# Fitting a nanobody to a bacterial anti-sigma factor antagonist

A helical surface that mixes nonpolar and charged side chains poses a chemical problem: any partner must displace water from both, and burial suits them very differently. Here the surface belongs to a bacterial anti-sigma factor antagonist, and the binder is a 121-residue nanobody.

Target sequence: MRFTLKKDKSGVVVVGVEGQLIVGNRQELKQKVLDALEDGSRKFVIDFSKTGYIDSSGLGVLVSLSKKIREQGGELRLAGLNADLQTLFELTKLDTLFAITRTAEEALAAF

Starting nanobody: QVQLVESGGGLVQPGGSLRLSCAASGFNFKKYNFYWVRQPPGKGLEWVSGIFAILGIKIYADSVEGRFTIIRDNDKKMVYLQMTSLKTEDTAVYYCAKGDGGTDLFGYTYEGQGTQVTVSS

Modelled complex:
């Protein structure tokens, strides 16, 4: 279980989530994004292409980050949800809260 | 008619606990997200916490995370805010708010008079 963080040349922060986003690790993701926001970043992609599972506490972190980033004038995009996760977001209407693309590259292009 | 009635406020000392209640009626309770917002003395409204209809997703303002717990009971049509480790800065009128029900997951309205929480130093 691993979070990677990198900033592309246009200043977009891309955070990779490897494995799962759950109650036991969600605060690490939250802190990494909040630190980047405090450092001045305003454009974020969370890349779920290597993520197999997200629990309700993980979804809560995503909603909280979306709210905080928006409050600071920023934008958060999600990318790479597998078929099961895409269905989960559609059934919960979380797909209406987030701008979701198939790949991180598509998310970067949409900024 | 949409009704949200807050109760459970009171005077407590720092470090104390309170449980706020919100009784809801007049709409399909389980369909909607709910939020707690508060108004400290002389200040504007401050968003505190939310609970989503689906999956019971809970979100909190940083200032209360770890100390407050939002709870929904679809059978009783109740929303609760369990507050612990209260601080003087938690002093406020607390309002229960109903989400808009549409695609705007952050839109909400509040209708009640609120319930006063006072944390005395």
């Amino acid at each position: 279980m691993r979070f990677t963080l990198k900033k592309d040349k246009s200043g977009v922060v891309v955070v990779g989530v490897e494995g799962q986003l759950i109650v036991g690790n969600r605060q690490e993701l939250k802190q990494k994004v909040l630190d980047a926001l405090e450092d001045g970043s305003r454009k974020f992609v969370i890349d779920f292409s290597k993520t197999g599972y997200i629990d309700s506490s993980g979804l809560g972190v995503l909603v909280s980050l979306s709210k905080k980033i928006r409050e600071q004038g920023g934008e958060l995009r999600l990318a790479g949800l597998n078929a099961d996760l895409q269905t989960l977001f559609e059934l919960t209407k979380l797909d209406t809260l987030f701008a979701i693309t198939r790949t991180a590259e598509e998310a970067l292009a949409a900024f | 008619q949409v009704q949200l009635v807050e109760s459970g406020g009171g005077l407590v000392q720092p470090g104390g606990s309170l449980r706020l209640s919100c009784a809801a009626s007049g709409f399909n309770f389980k369909k909607y997200n709910f939020y707690w917002v508060r108004q400290p003395p002389g200040k504007g409204l401050e968003w505190v916490s939310g609970i989503f209809a689906i999956l019971g997703i809970k979100i909190y303002a940083d200032s209360v995370e770890g100390r407050f717990t939002i709870i929904r009971d679809n059978d009783k049509k109740m929303v609760y805010l369990q507050m612990t480790s209260l601080k003087t800065e938690d002093t406020a009128v607390y309002y229960c708010a109903k989400g808009d029900g549409g695609t705007d997951l952050f839109g909400y309205t509040y209708e009640g008079q609120g319930t006063q929480v006072t944390v005395s130093s």

Residues are numbered sequentially along each chain, not by an antibody scheme. All structures and outcomes are computed rather than measured, and real binding may differ. Each variant is made from, and compared with, the best design so far.

## The CDR2 and CDR3 loops

The substitution T103S removes a methyl group from the binder's CDR3. The starting design has no reliable placement on the target, so T103 has no assignable contacts. All told, the variant is predicted to bind no differently. S103 only grazes target T96, probably too little to anchor the nanobody, and threonine stays.

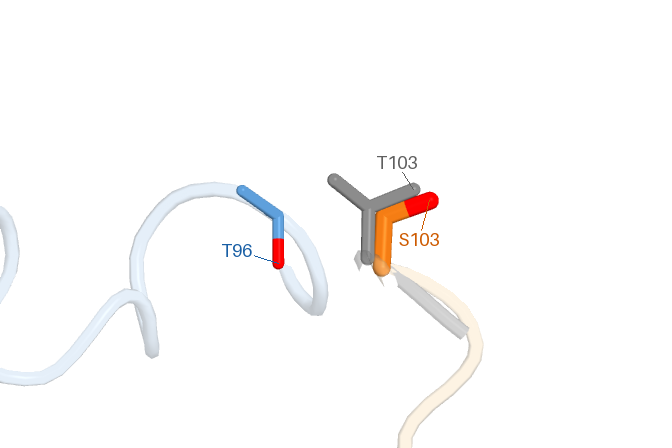
T103S beside target T96, with the old side chain gray, the new one orange and target residues blue. Each close-up shows one of several predicted models, with close polar atoms joined by dashes; the text follows the consensus of the predictions, so the two can differ.

K58Q replaces a positive side chain at the end of CDR2, likewise without assignable contacts, with a neutral amide. The prediction for this variant is enhanced binding, and Q58 is carried forward. The nanobody now settles into a defined position, although Q58 merely brushes target G60. Removing a charge may ease the approach to a lysine-rich surface, but that faint contact does not explain the gain.

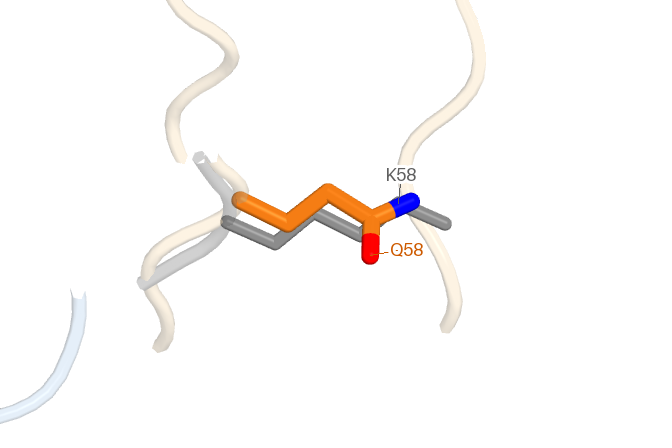
K58Q, with no target residue near enough to be drawn.

F52L exchanges an aromatic ring in CDR2, which rests on target V63 and L94, for a smaller aliphatic group. Owing to this substitution, the modelled interaction is reinforced, and L52 is kept. Leucine retains only V63, but binder I54 shifts from target T92 onto K93, L94 and L97, while binder I59 leaves target G60. The smaller residue may let the loop seat more snugly.

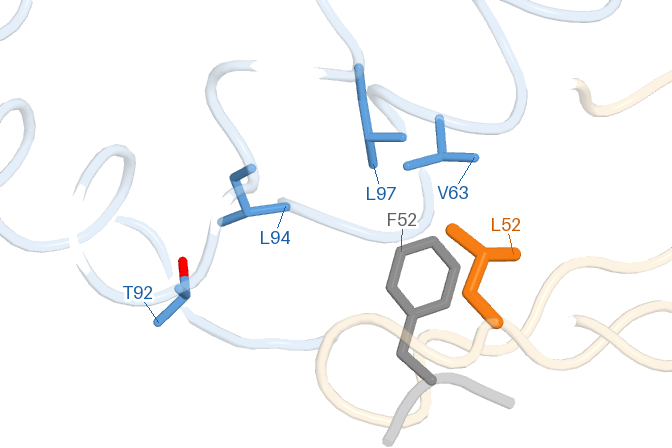
F52L with target V63, T92, L94 and L97.

F106S removes the CDR3 ring that lies against target K67, R70 and E71. The substitution leaves predicted affinity about the same, and phenylalanine stays. Serine makes no lasting contact, which suggests that the ring's packing on these charged residues brings little net benefit at this stage.

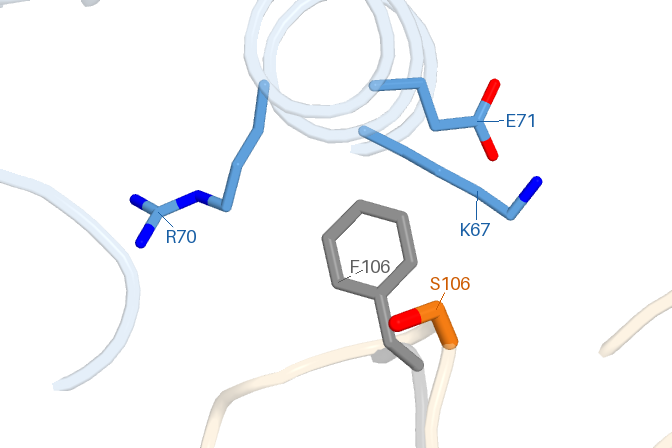
F106S with target K67, R70 and E71.

## CDR2 and the patch around target V63 and L94

I54V trims one carbon from the binder residue touching target K93, L94 and L97. Applied to this binder, it is predicted to be detrimental, and I54 stays. Valine reaches only L94. Binder T103 also loses target T96 and L97, and binder F106 loses target E71. Isoleucine's extra reach seems to help position both loops.

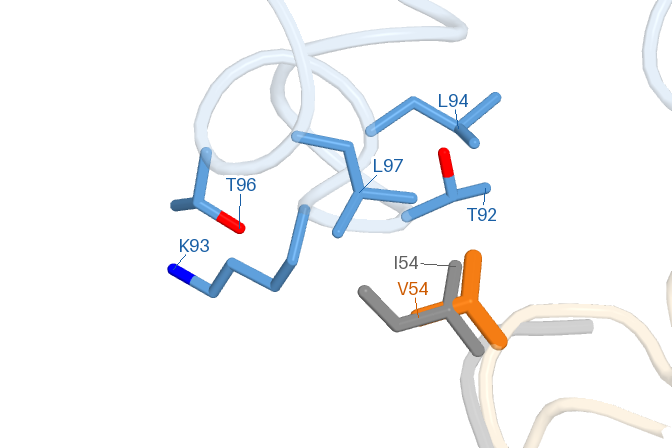
I54V with target T92, K93, L94, T96 and L97.

L52D puts a carboxylate where the binder's leucine meets target V63. It greatly weakens predicted binding and is discarded. The nanobody can no longer be placed reliably, probably because a valine offers nothing to replace the water stripped from a charge.

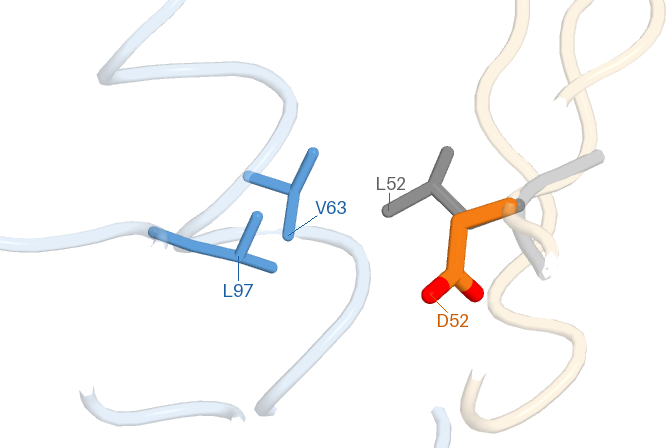
L52D laid onto the earlier design's pose, with target V63 and L97.

I54D brings the same charge to the binder position facing target K93, L94 and L97. All told, this variant is expected to bind far more weakly, and it is dropped. No dependable arrangement remains. Any attraction to K93 is presumably outweighed by the cost of pressing aspartate against two leucines.

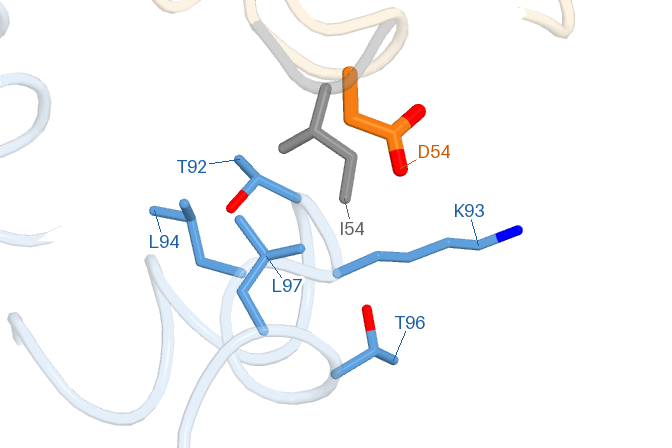
I54D laid onto the earlier design's pose, with target T92, K93, L94, T96 and L97.

L55Y places a phenol ring where the binder's leucine contacts target T92 and L94. The prediction is sharply reduced binding, so L55 stays. The complex loses its defined geometry. Tyrosine may be too long or too polar here, and one variant cannot separate these causes.

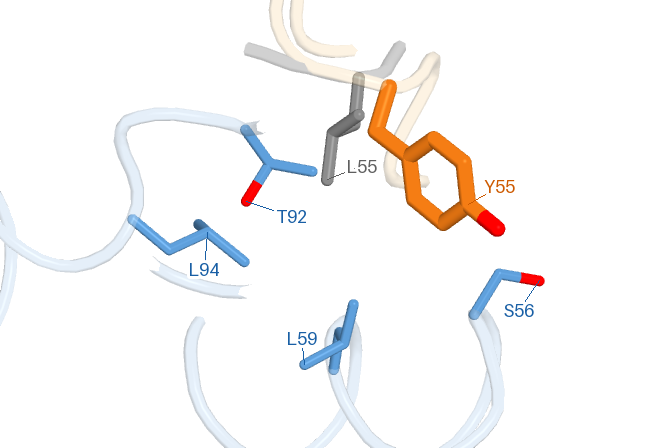
L55Y with target S56, L59, T92 and L94.

L52I moves the branch point of the binder side chain resting on target V63. Because of this change, the predicted interaction is severely undermined, and leucine stays. No trustworthy placement emerges. Since the two residues are isomers, shape is the likely cause: isoleucine branches next to the backbone, unlike leucine or phenylalanine, and may distort the loop.

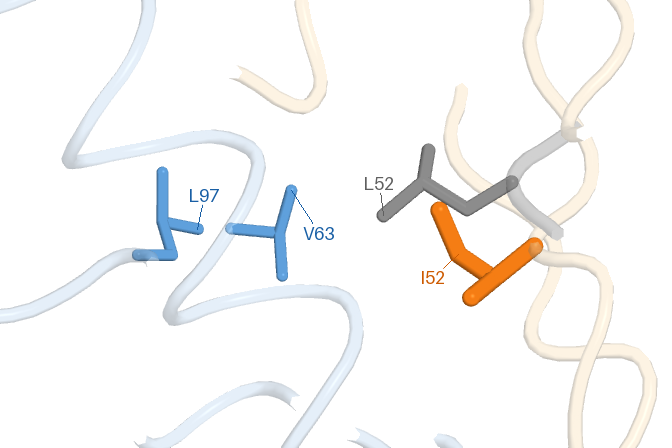
L52I with target V63 and L97.

## CDR3 and the helices bearing target K67 and T96

G102P replaces a flexible binder glycine that has no persistent target contact. The substitution boosts predicted affinity, and P102 joins Q58 and L52 in the best design so far. Proline only skims target L97, so the benefit more plausibly comes from its ring restricting the backbone to a useful conformation.

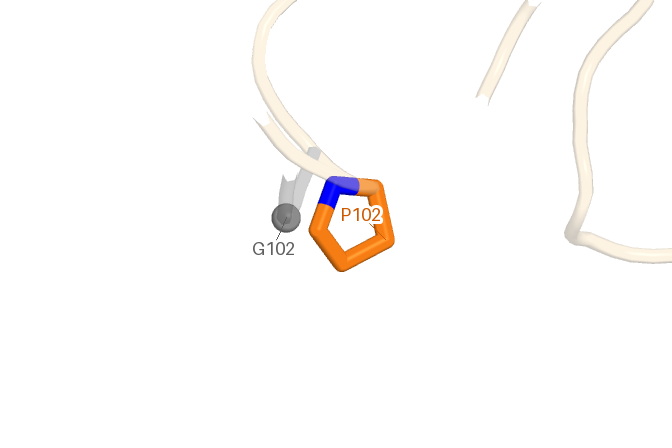
G102P, with no target residue near enough to be drawn.

G107K adds a long, positive side chain at another binder glycine lacking steady contacts. In this binder, it is predicted to be detrimental, and G107 stays. Lysine finds no stable partner either, so contacts do not explain the loss. The loop may need glycine's backbone freedom here.

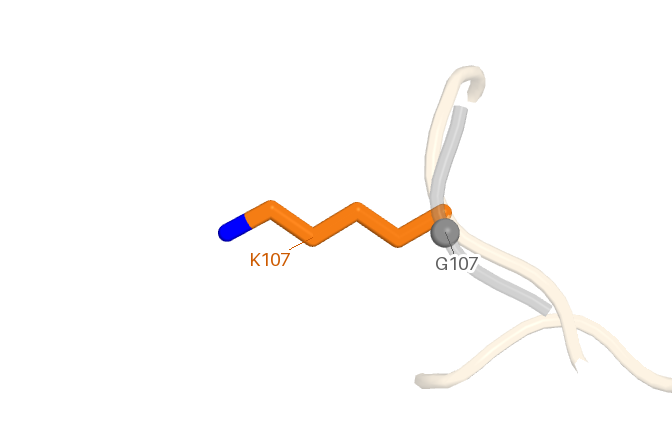
G107K, with no target residue near enough to be drawn.

T103S returns in a design where binder T103 lies against target T96 and L97. This time it improves predicted binding and is kept. Serine gives up L97 but stays against T96 and forms a hydrogen bond to it, while binder D62 gains a salt bridge to target K68. Losing the methyl may free the hydroxyl to orient toward T96, an advantage that the poorly placed starting design presumably cannot use.

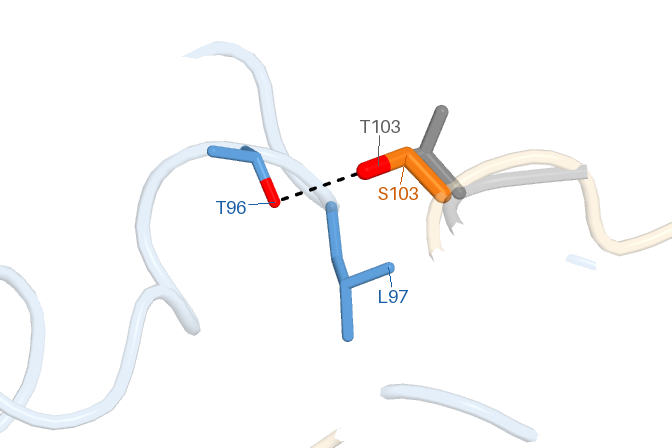
T103S with target T96 and L97.

L105Y enlarges the CDR3 residue that contacts target V63. All told, the variant is predicted to bind much more weakly, and L105 stays. The nanobody has no convincing position on the target. Binder L52 also meets V63, so there may be little room for a rigid ring with a polar tip.

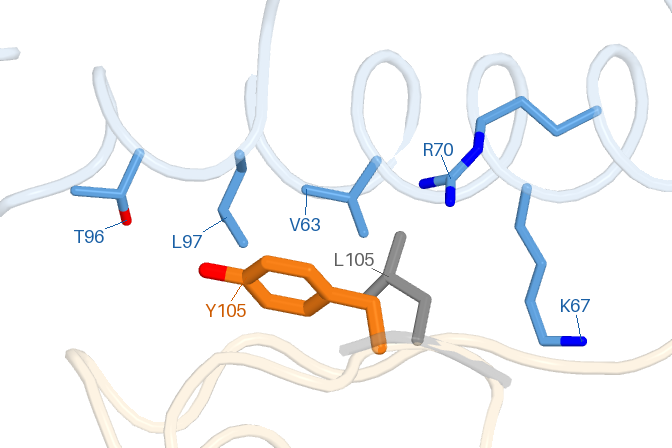
L105Y laid onto the earlier design's pose, with target V63, K67, R70, T96 and L97.

F106Y adds a hydroxyl to the binder ring lying across target K67, R70 and E71. Here the prediction is reduced binding, and the variant is set aside. Tyrosine keeps K67 and R70 but loses E71. Binder I59 regains target G60, while binder S103 loses both its hydrogen bond and its packing with target T96. Accommodating the hydroxyl apparently shifts the nanobody.

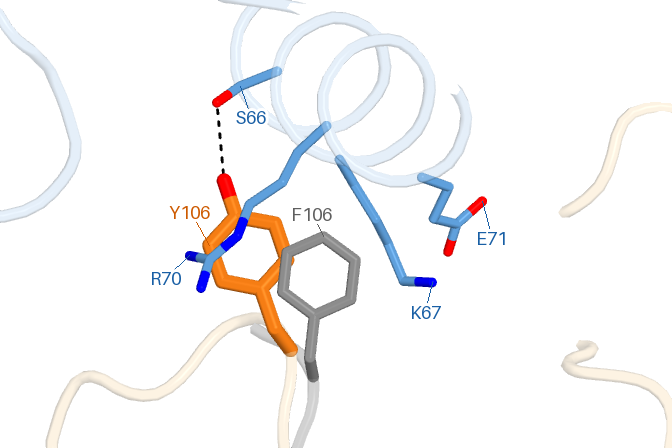
F106Y with target S66, K67, R70 and E71.

F106R swaps the same ring, still against target K67, R70 and E71, for a positive side chain. As a result, the modelled interaction is badly undermined, and F106 stays. Arginine makes only glancing contact with R70. Because serine is tolerated in an earlier design, repulsion from K67 and R70 is a likelier cause than loss of the ring alone.

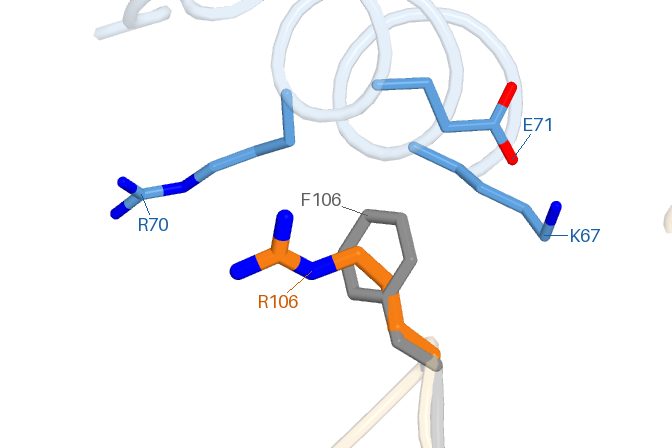
F106R with target K67, R70 and E71.

P102W puts a bulky indole in place of the binder proline that skims target L97. The substitution severely compromises predicted affinity, and proline stays. Tryptophan lies against target K93 and T96, but binder S103 loses its hydrogen bond and packing with T96. The new contacts seem poor compensation for that loss and for a looser backbone.

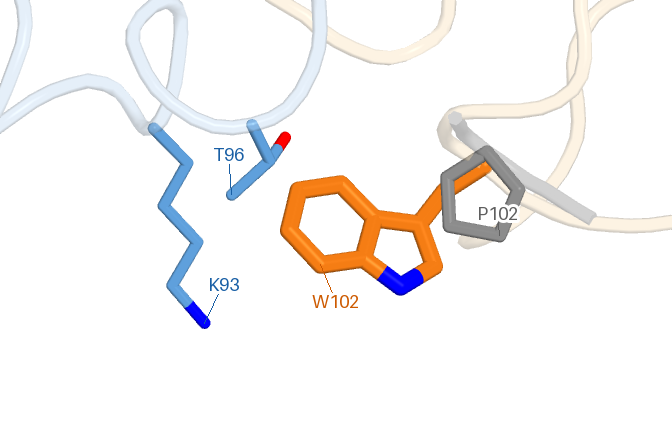
P102W with target K93 and T96.

## The whole interface

The best design overall is F52L/K58Q/G102P/T103S. It is predicted to bind far better than the starting nanobody, with moderate confidence in the modelled interface.

Final sequence: QVQLVESGGGLVQPGGSLRLSCAASGFNFKKYNFYWVRQPPGKGLEWVSGILAILGIQIYADSVEGRFTIIRDNDKKMVYLQMTSLKTEDTAVYYCAKGDGPSDLFGYTYEGQGTQVTVSS

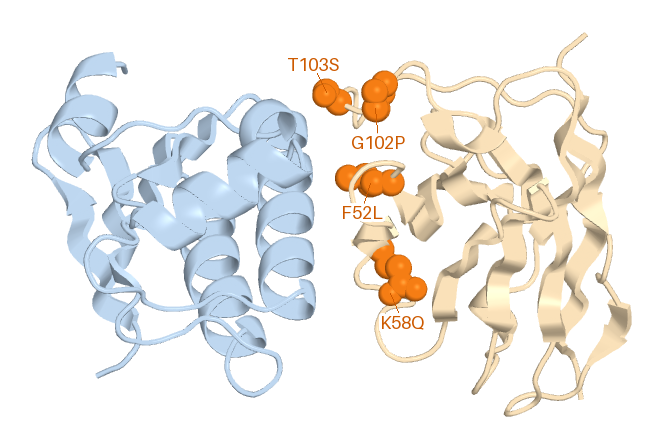
The whole final complex, with the target pale blue, the binder pale orange and side chains that differ from the start as orange spheres.

The predictions favor a center of closely fitted aliphatic side chains. Binder L52, I57, I59 and L105 surround target V63, while binder I54 and L55 cover the patch around target L94. Shape matters as well as hydrophobicity: among the residues tried, leucine suits position 52 best and isoleucine position 54.

Around this center, binder W47 and F106 rest on target K67, although serine at 106 does about as well in an earlier design. Binder D62 forms salt bridges with target K30 and K68, and binder E65 pairs with target K30 and hydrogen-bonds to Q27. The contributions of binder W47, I57, I59, D62 and E65 are untested.

The predictions also favor a binder with neutral glutamine at 58, proline at 102, glycine at 107 and a serine at 103 that can hydrogen-bond to target T96. They disfavor aspartate at 52 or 54, isoleucine at 52, valine at 54, tyrosine at 55, 105 or 106, tryptophan at 102, and positive side chains at 106 or 107.